# A nanobody against a HicA family toxin, side chain by side chain

Our target is a type II toxin-antitoxin system HicA family toxin from a Planctomycetota bacterium.

Target sequence: MSKGRGIPSLKLRSILKVLTAAGFIPLRTRGSHTFFHHPDCRRLTVSLHPSAEAGPPIVKKIIRDAGLTEAQFLELL

Starting nanobody, numbered sequentially rather than by an antibody scheme: QVQLQESGGGLVQAGGSLRLSCAASGTLFEVLADGWYRQAPGKEREFVAAIVQSGKTFYADSVKGRFTISRDNAKNTVYLQMNSLKPEDTAVYYCAVLDFNPETDSYTLYWGQGTQVTVSS

Co-folded model of the target and the binder:
Amino acid sequence: MSKGRGIPSLKLRSILKVLTAAGFIPLRTRGSHTFFHHPDCRRLTVSLHPSAEAGPPIVKKIIRDAGLTEAQFLELL
Amino acid sequence: QVQLQESGGGLVQAGGSLRLSCAASGTLFEVLADGWYRQAPGKEREFVAAIVQSGKTFYADSVKGRFTISRDNAKNTVYLQMNSLKPEDTAVYYCAVLDFNPETDSYTLYWGQGTQVTVSS
Repeated sequence: MSKGRGIPSLKLRSILKVLTAAGFIPLRTRGSHTFFHHPDCRRLTVSLHPSAEAGPPIVKKIIRDAGLTEAQFLELL
Repeated sequence: QVQLQESGGGLVQAGGSLRLSCAASGTLFEVLADGWYRQAPGKEREFVAAIVQSGKTFYADSVKGRFTISRDNAKNTVYLQMNSLKPEDTAVYYCAVLDFNPETDSYTLYWGQGTQVTVSS
């Protein structure tokens, strides 16, 4: 079994690239919030600020809300 | 100012084909994803297809195997090839572009004006 890897801090661009690679497509924005939809009807709302780096707790929440495992997320990086 | 313009719509018989194009004018910085959506009268806008920066594609179940999304980066244009068209495909088709601006570290979701596709039986 491979050893686990920690979830990194990520910038906005990286978060957007992983979410779109997983099939989450943004449909609209309101303020700092972006509403993503997946073709399988999953939904995700993320608060994305310019120049902000999301720490591991925030990234882990995004992973859970997207219905991904941490392994799946790390593979899309 | 970025503007998206769809073209290639029209009237076609069931079983026929159309190719939609979406051309961007203005300056795009880093396109993360392109998509096509459609809206039939009295219905909500629905997802049709998307292509992301890696080239990976996603399709609604109702169009899988019949529609193909592609992007020409040199022309800054996204396409939707629609084959085996059905009357249920009748709708206004919209393109959308997710652009990331590294100068402001922000993104914009641009939408086109729409092009009508009508499939007669």

Nobody has measured binding here; every structure and effect we discuss is a computed prediction.

## CDR2 and CDR3 at the target's helix

We begin with V52M, with the starting nanobody as our baseline. V52, in CDR2, rests against T20 on the target's helix. Seemingly, the mutant's predicted affinity is far lower than the baseline's. The model cannot place it reliably on the target, so we have no new contacts to inspect. Methionine is longer and more flexible than valine, and may not fit so close to the helix. We keep valine.

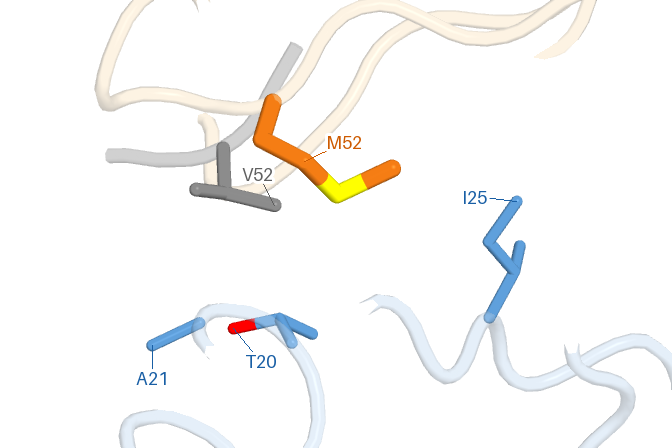
V52M near the target's T20, A21 and I25, with the old side chain gray, the new one orange and target residues blue. Each close-up shows one of several predicted models, with close polar atoms joined by dashes; the text goes by what most predictions agree on, which may be fewer bonds.

Next come Q53A and F58Q in CDR2, with L98Q and Y107L in CDR3. Q53 grazes the target's K17, F58 lies against its A22, G23 and P39, and L98 meets its P26. Y107 touches the target's L12, L16, T29 and T34, hydrogen bonding to the last. Against the baseline, this mutant is computed to be far worse, again with no trustworthy binding geometry. Putting polar glutamines in place of hydrophobic contacts is a plausible cause, but we cannot separate the edits, and none is kept.

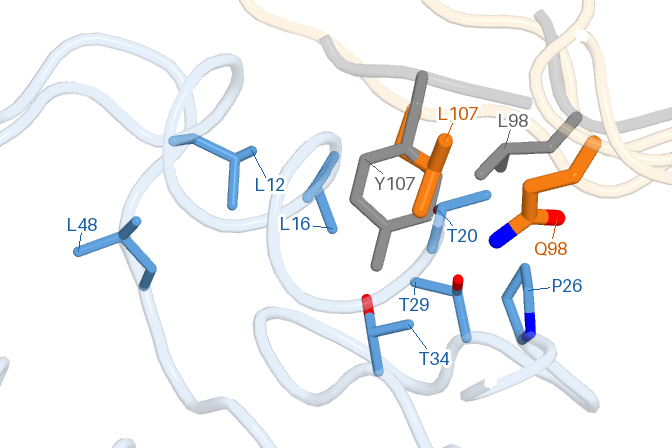
Y107L and L98Q with the target's L12, L16, T20, P26, T29, T34 and L48.

Now take Y107P alone, replacing that same tyrosine and its hydrogen bond to the target's T34. Introduced into this binder, it improves predicted binding. Proline keeps only the contacts with the target's L12 and L16, but the binder's F100 now reaches L16 too, and its S106 meets the target's P50. Proline restricts the backbone, so it may hold CDR3 in a shape that suits its neighbors. This mutant becomes the baseline.

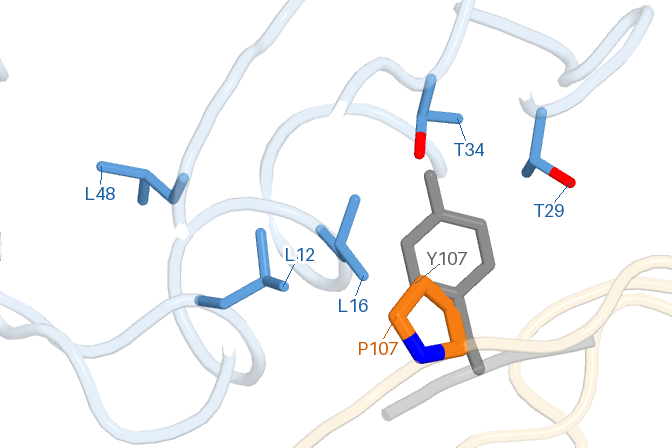
Y107P with the target's L12, L16, T29, T34 and L48.

## The center and the rim

In CDR1 we try A33V, where the alanine touches the target's T20. The computed verdict is that it hardly matters for binding. Valine extends to the target's P26, while the binder's Q53 loses a hydrogen bond that it makes to the target's K17 in the baseline. Gain and loss may cancel, and the baseline stays.

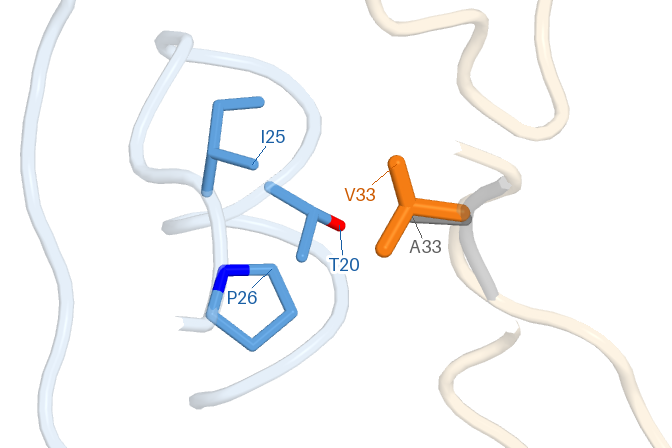
A33V with the target's T20, I25 and P26.

The next mutant combines F29H, A33V, F58Y and D105E. F29 has no lasting contact, A33 touches the target's T20, and F58 its A22 and G23. D105, in CDR3, lies by the target's P50 and S51, hydrogen bonding to the serine. For this combination, predicted binding improves.

H29 stays clear of the target, and V33 spans its T20, I25 and P26. Y58 sits against the target's G23 and P39 and hydrogen bonds to the backbone of A21 and G23, where the helix ends. The longer E105 forms a salt bridge with the target's K11 and bonds to S51, including its backbone. Meanwhile the binder's Y37 lets go of the target's L27, and its F100 of L16. The new polar contacts are a tempting explanation, since A33V alone did little, but neither F58Y nor D105E is tested alone. All four edits enter the baseline.

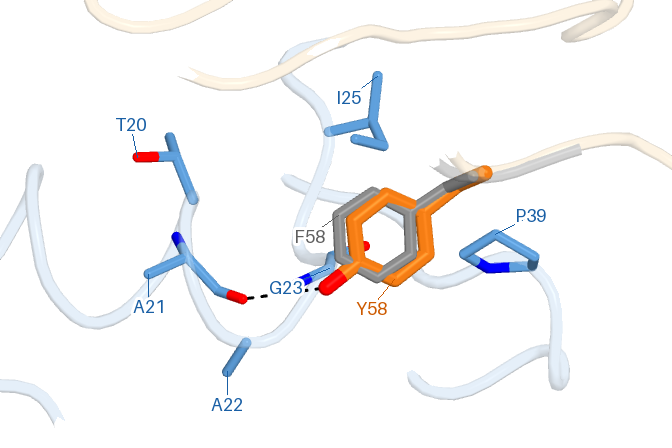
F58Y with the target's T20, A21, A22, G23, I25 and P39.

Consider P102L, at a CDR3 proline with no steady hold on the target. According to the prediction, this mutant binds about as well as the baseline. Leucine reaches the target's R13, and the binder's F100 regains L16. Perhaps the new contact is too exposed to count for much. Proline stays.

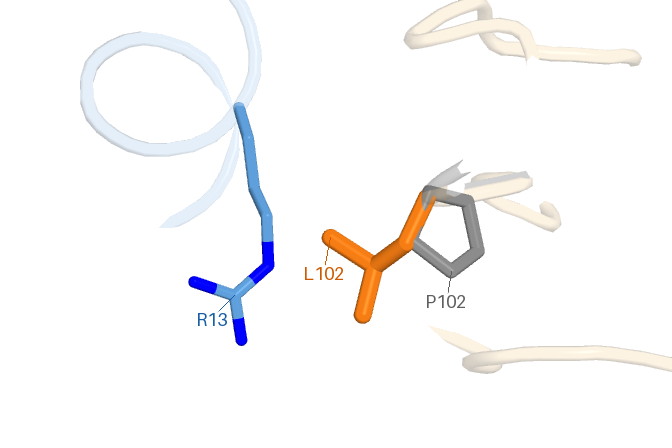
P102L with the target's R13.

## The helix face and the CDR3 contacts

Back in CDR1, L32F replaces a leucine lying against the target's L16 and K17. Its predicted affinity appears much the same as the baseline's. The ring adds the target's T20, but K17 loses both its salt bridge to the binder's E30 and its hydrogen bond to the binder's Q53. We seem to trade polar contacts for packing, and we keep leucine.

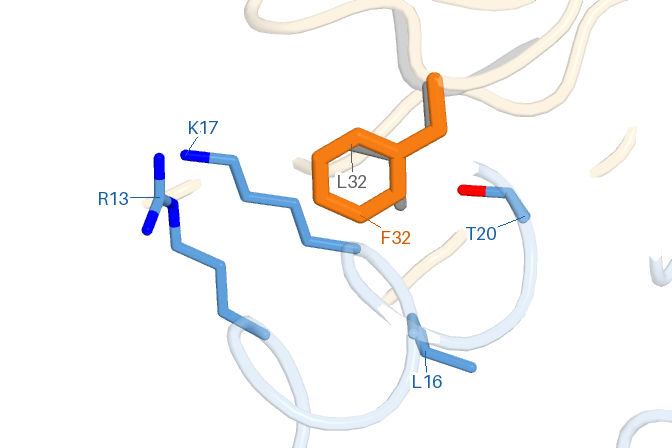
L32F with the target's R13, L16, K17 and T20.

Now we combine K56T, Y59K, F100I and E105Y. In CDR2, K56 and Y59 only brush the target's A21 and P39, respectively. F100 lies against the target's R13, and E105 holds its K11 and S51. The computed comparison with the baseline comes out worse. T56 has no stable contact, K59 still skims P39, and I100 still meets R13. Y105 touches the target's P50 but gives up the salt bridge and hydrogen bonds, and the binder's Q53 releases K17. Losing the charge at 105 or the ring at 100 could each contribute. We keep none of these edits.

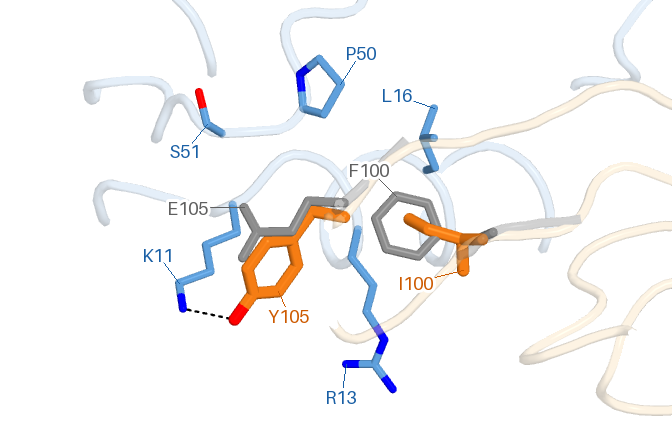
E105Y and F100I with the target's K11, R13, L16, P50 and S51.

Another set is Y58N, Y59E, L98E and P107R. Y58 bonds to the end of the target's helix, Y59 grazes its P39, L98 touches its P26, and P107 covers its L12 and L16. Together, these edits severely impair predicted binding, and no convincing complex emerges. Charges at 98 and 107 would face nonpolar surface, where shedding their water is costly. That is a reasonable suspicion, although the tyrosines change too. The baseline stands.

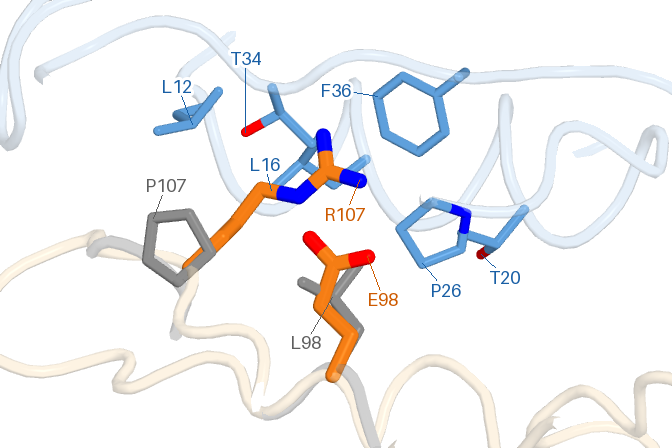
P107R and L98E, laid onto the earlier design's pose, with the target's L12, L16, T20, P26, T34 and F36.

With L32I we return to the leucine beside the target's L16 and K17. The model's assessment is that binding barely changes. Isoleucine keeps both contacts and adds the target's T20. It has leucine's size and hydrophobic character, so it probably does the same job. Leucine remains.

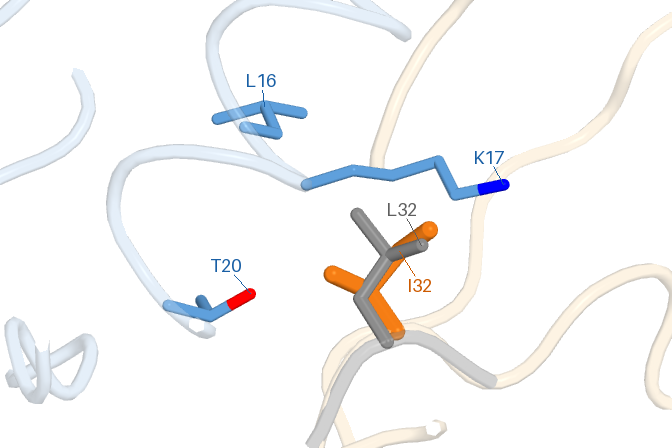
L32I with the target's L16, K17 and T20.

Then L32W puts tryptophan in place of that leucine on the target's L16 and K17. Here, predicted binding worsens sharply. Tryptophan touches the target's R13 as well, and the binder's F47 gains H37. But look at the binder's other residues: E30 loses its salt bridge to R13, V52 leaves T20, and Q53 loses its bond to K17. The site apparently accommodates anything from leucine to phenylalanine, while the larger indole displaces its neighbors. We discard the edit.

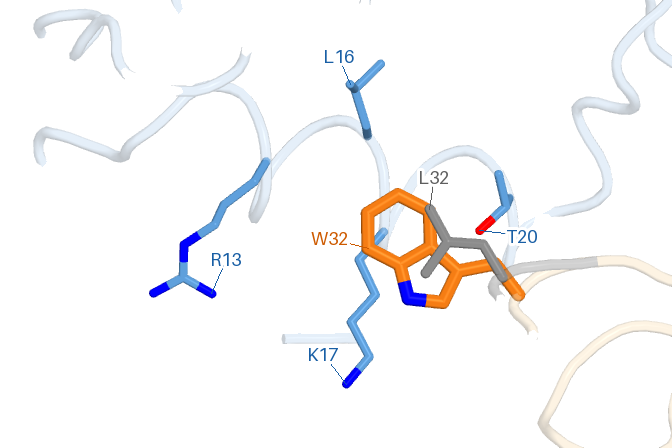
L32W with the target's R13, L16, K17 and T20.

In CDR3, F100L replaces the phenylalanine lying against the target's R13. The prediction has this mutant binding less well than the baseline. Leucine touches both R13 and K17 on the target, but the binder's Q53 loses its bond to K17, and its E105 no longer nestles against S51. A flat aromatic face may suit arginine better than an aliphatic chain does, which would also fit the earlier mutant containing F100I. Phenylalanine stays.

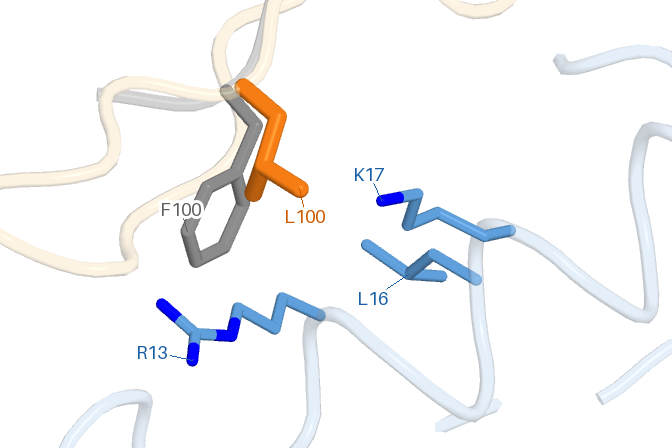
F100L with the target's R13, L16 and K17.

## Between helix and strands

We turn to L98F, where the CDR3 leucine touches only the target's P26. This mutant appears to have higher predicted affinity than the baseline. The ring reaches from L16 and T20 on the target's helix to P26, T34 and F36 on its strands. The binder's F47 gains the target's H37 and its F100 gains L16, although its P107 leaves L12. Phenylalanine probably fills a largely hydrophobic hollow that leucine left partly empty. This is our new baseline.

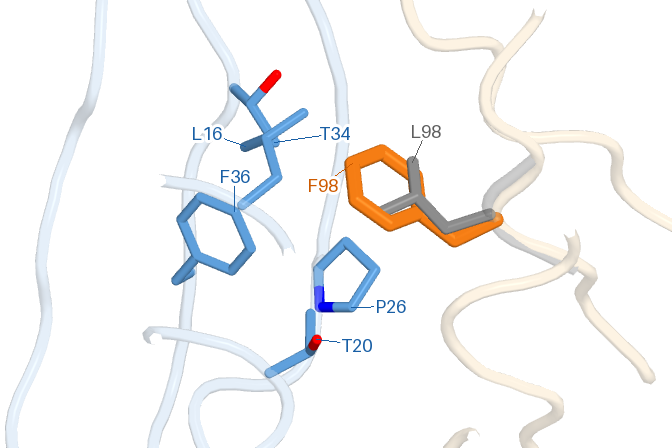
L98F with the target's L16, T20, P26, T34 and F36.

The following mutant carries V33A, F98L, E105G and L109S. V33 covers the target's T20, I25 and P26, and F98 occupies that hollow. E105 holds the target's K11 and S51, while L109, in CDR3, rests on its P26 and R28. Set against the baseline, the computed result is far worse. A33 and L98 retain only P26, and G105 merely skims the target's L12, P50 and S51. S109 keeps R28 and makes a backbone hydrogen bond to the target's T29, and the binder's P107 regains L12. Undoing L98F probably costs something, but packing and polar contacts shrink together, so we cannot divide the blame. The baseline is unchanged.

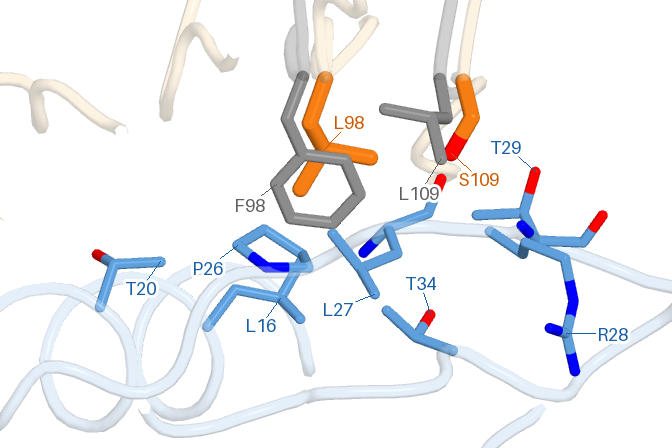
F98L and L109S with the target's L16, T20, P26, L27, R28, T29 and T34.

What about F98W, replacing the ring that meets the target's L16, T20, P26, T34 and F36? In this binder, it impairs predicted binding. Tryptophan touches the very same residues, but the binder's Q53 loses its bond to K17 and its F100 loses L16. The hollow seems to have a preferred size, with leucine too small and tryptophan too large. We keep phenylalanine.

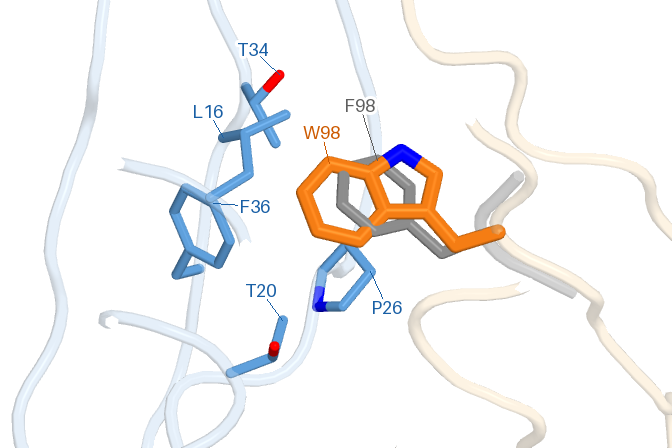
F98W with the target's L16, T20, P26, T34 and F36.

## Across the three loops

Y59L changes the CDR2 tyrosine that just brushes the target's P39. The computed reading is that it makes little difference to binding. Leucine is equally distant from P39, suggesting that this position contributes little. Tyrosine stays.

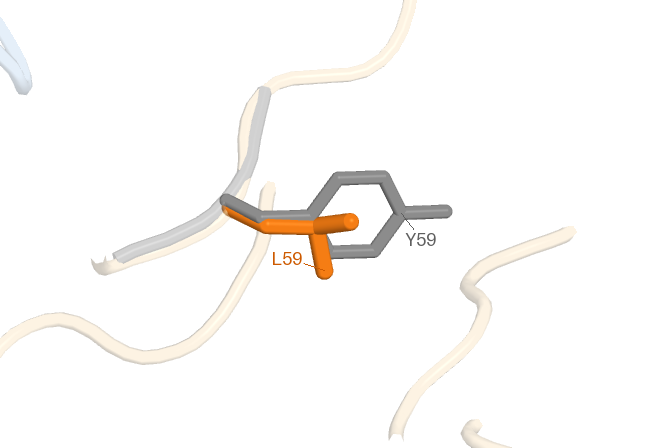
Y59L, with no target residue close enough to be drawn.

Next we take E30L, F98A, S106T and P107Q together. E30, in CDR1, forms salt bridges with the target's R13 and K17, and F98 sits between its helix and strands. S106 touches the target's P50, and P107 its L16. For this set, predicted binding falls steeply, and the model finds no dependable arrangement of the pair. Removing the acid, emptying the hollow and freeing the CDR3 backbone could all contribute. None of the edits goes forward.

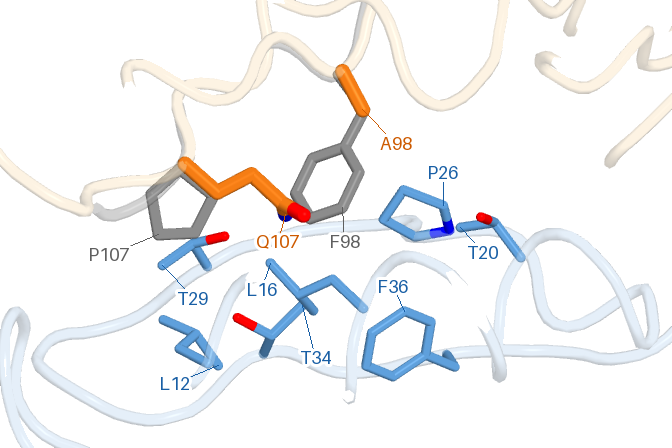
F98A and P107Q with the target's L12, L16, T20, P26, T29, T34 and F36.

Q53Y replaces the CDR2 glutamine that hydrogen bonds to the target's K17. By the prediction, the mutant binds essentially like the baseline. Tyrosine bonds to the backbone of K17 and lies against K17 and A21, while the binder's L32 also picks up K17. One way of holding the helix appears to substitute for another, and we keep glutamine.

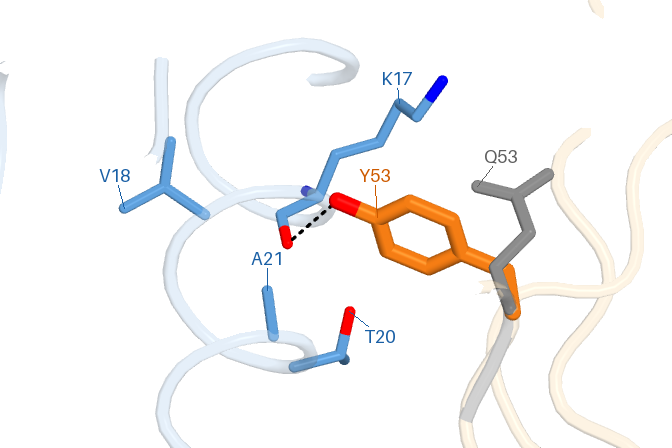
Q53Y with the target's K17, V18, T20 and A21.

V33L enlarges the CDR1 valine covering the target's T20, I25 and P26. Its predicted affinity seems about equal to the baseline's. Leucine covers the same residues while the binder's other contacts shuffle. Its L32 gains K17 and its Y37 gains I25, but F47 loses H37, A50 loses I25 and Q53 loses its bond to K17. This position appears tolerant of small to medium hydrophobic side chains. Valine stays.

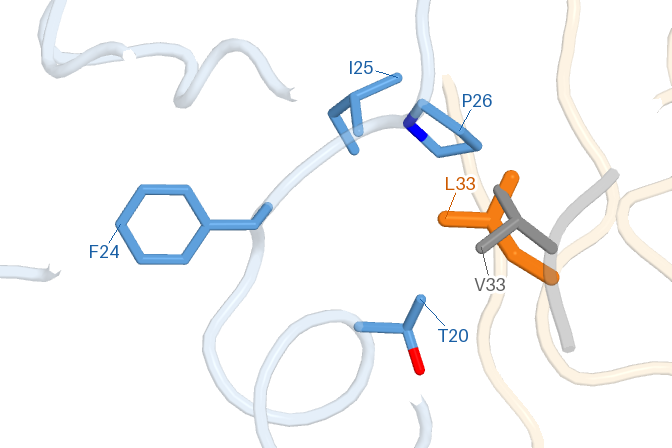
V33L with the target's T20, F24, I25 and P26.

## The whole interface

The best design carries F29H, A33V, F58Y, L98F, D105E and Y107P. It is predicted to bind far better than the starting nanobody, and its interface is modelled with confidence.

Final sequence: QVQLQESGGGLVQAGGSLRLSCAASGTLHEVLVDGWYRQAPGKEREFVAAIVQSGKTYYADSVKGRFTISRDNAKNTVYLQMNSLKPEDTAVYYCAVFDFNPETESPTLYWGQGTQVTVSS

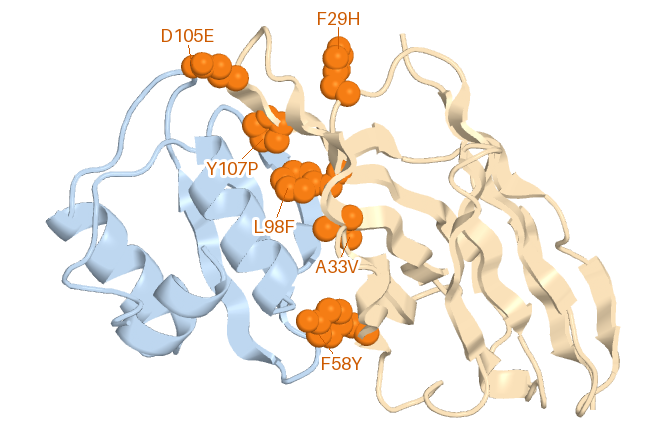
The final complex, with the target pale blue, the binder pale orange and side chains that differ from the start as orange spheres.

So what does this target want? The predictions favor a hydrophobic center that fits closely. Phenylalanine at binder position 98 fills the space between the target's helix and strands, and proline at 107 is preferred to tyrosine beside the target's L16. Phenylalanine suits position 100, against the target's R13. Around them, the binder does well with a medium hydrophobic residue at 32, a small or medium one at 33, and valine at 52. Its L109 covers the target's P26 and R28, and framework residues Y37 and F47 meet the strands.

At the rim, the favored design answers the target's positive charges with acids: E30 for R13 and K17, and E105 for K11. Its Y58 hydrogen bonds to the backbone at the end of the target's helix. Support for these three comes from contacts and combined edits, so it is less direct. Binder positions 53, 59 and 102 accept the single substitutions tried.

The predictions argue against tryptophan at 32 or 98, methionine at 52 and leucine at 100. Less certainly, they argue against polar or charged side chains at 98 and 107. Above all, they favor a side chain that fills its space while leaving its neighbors' contacts largely intact.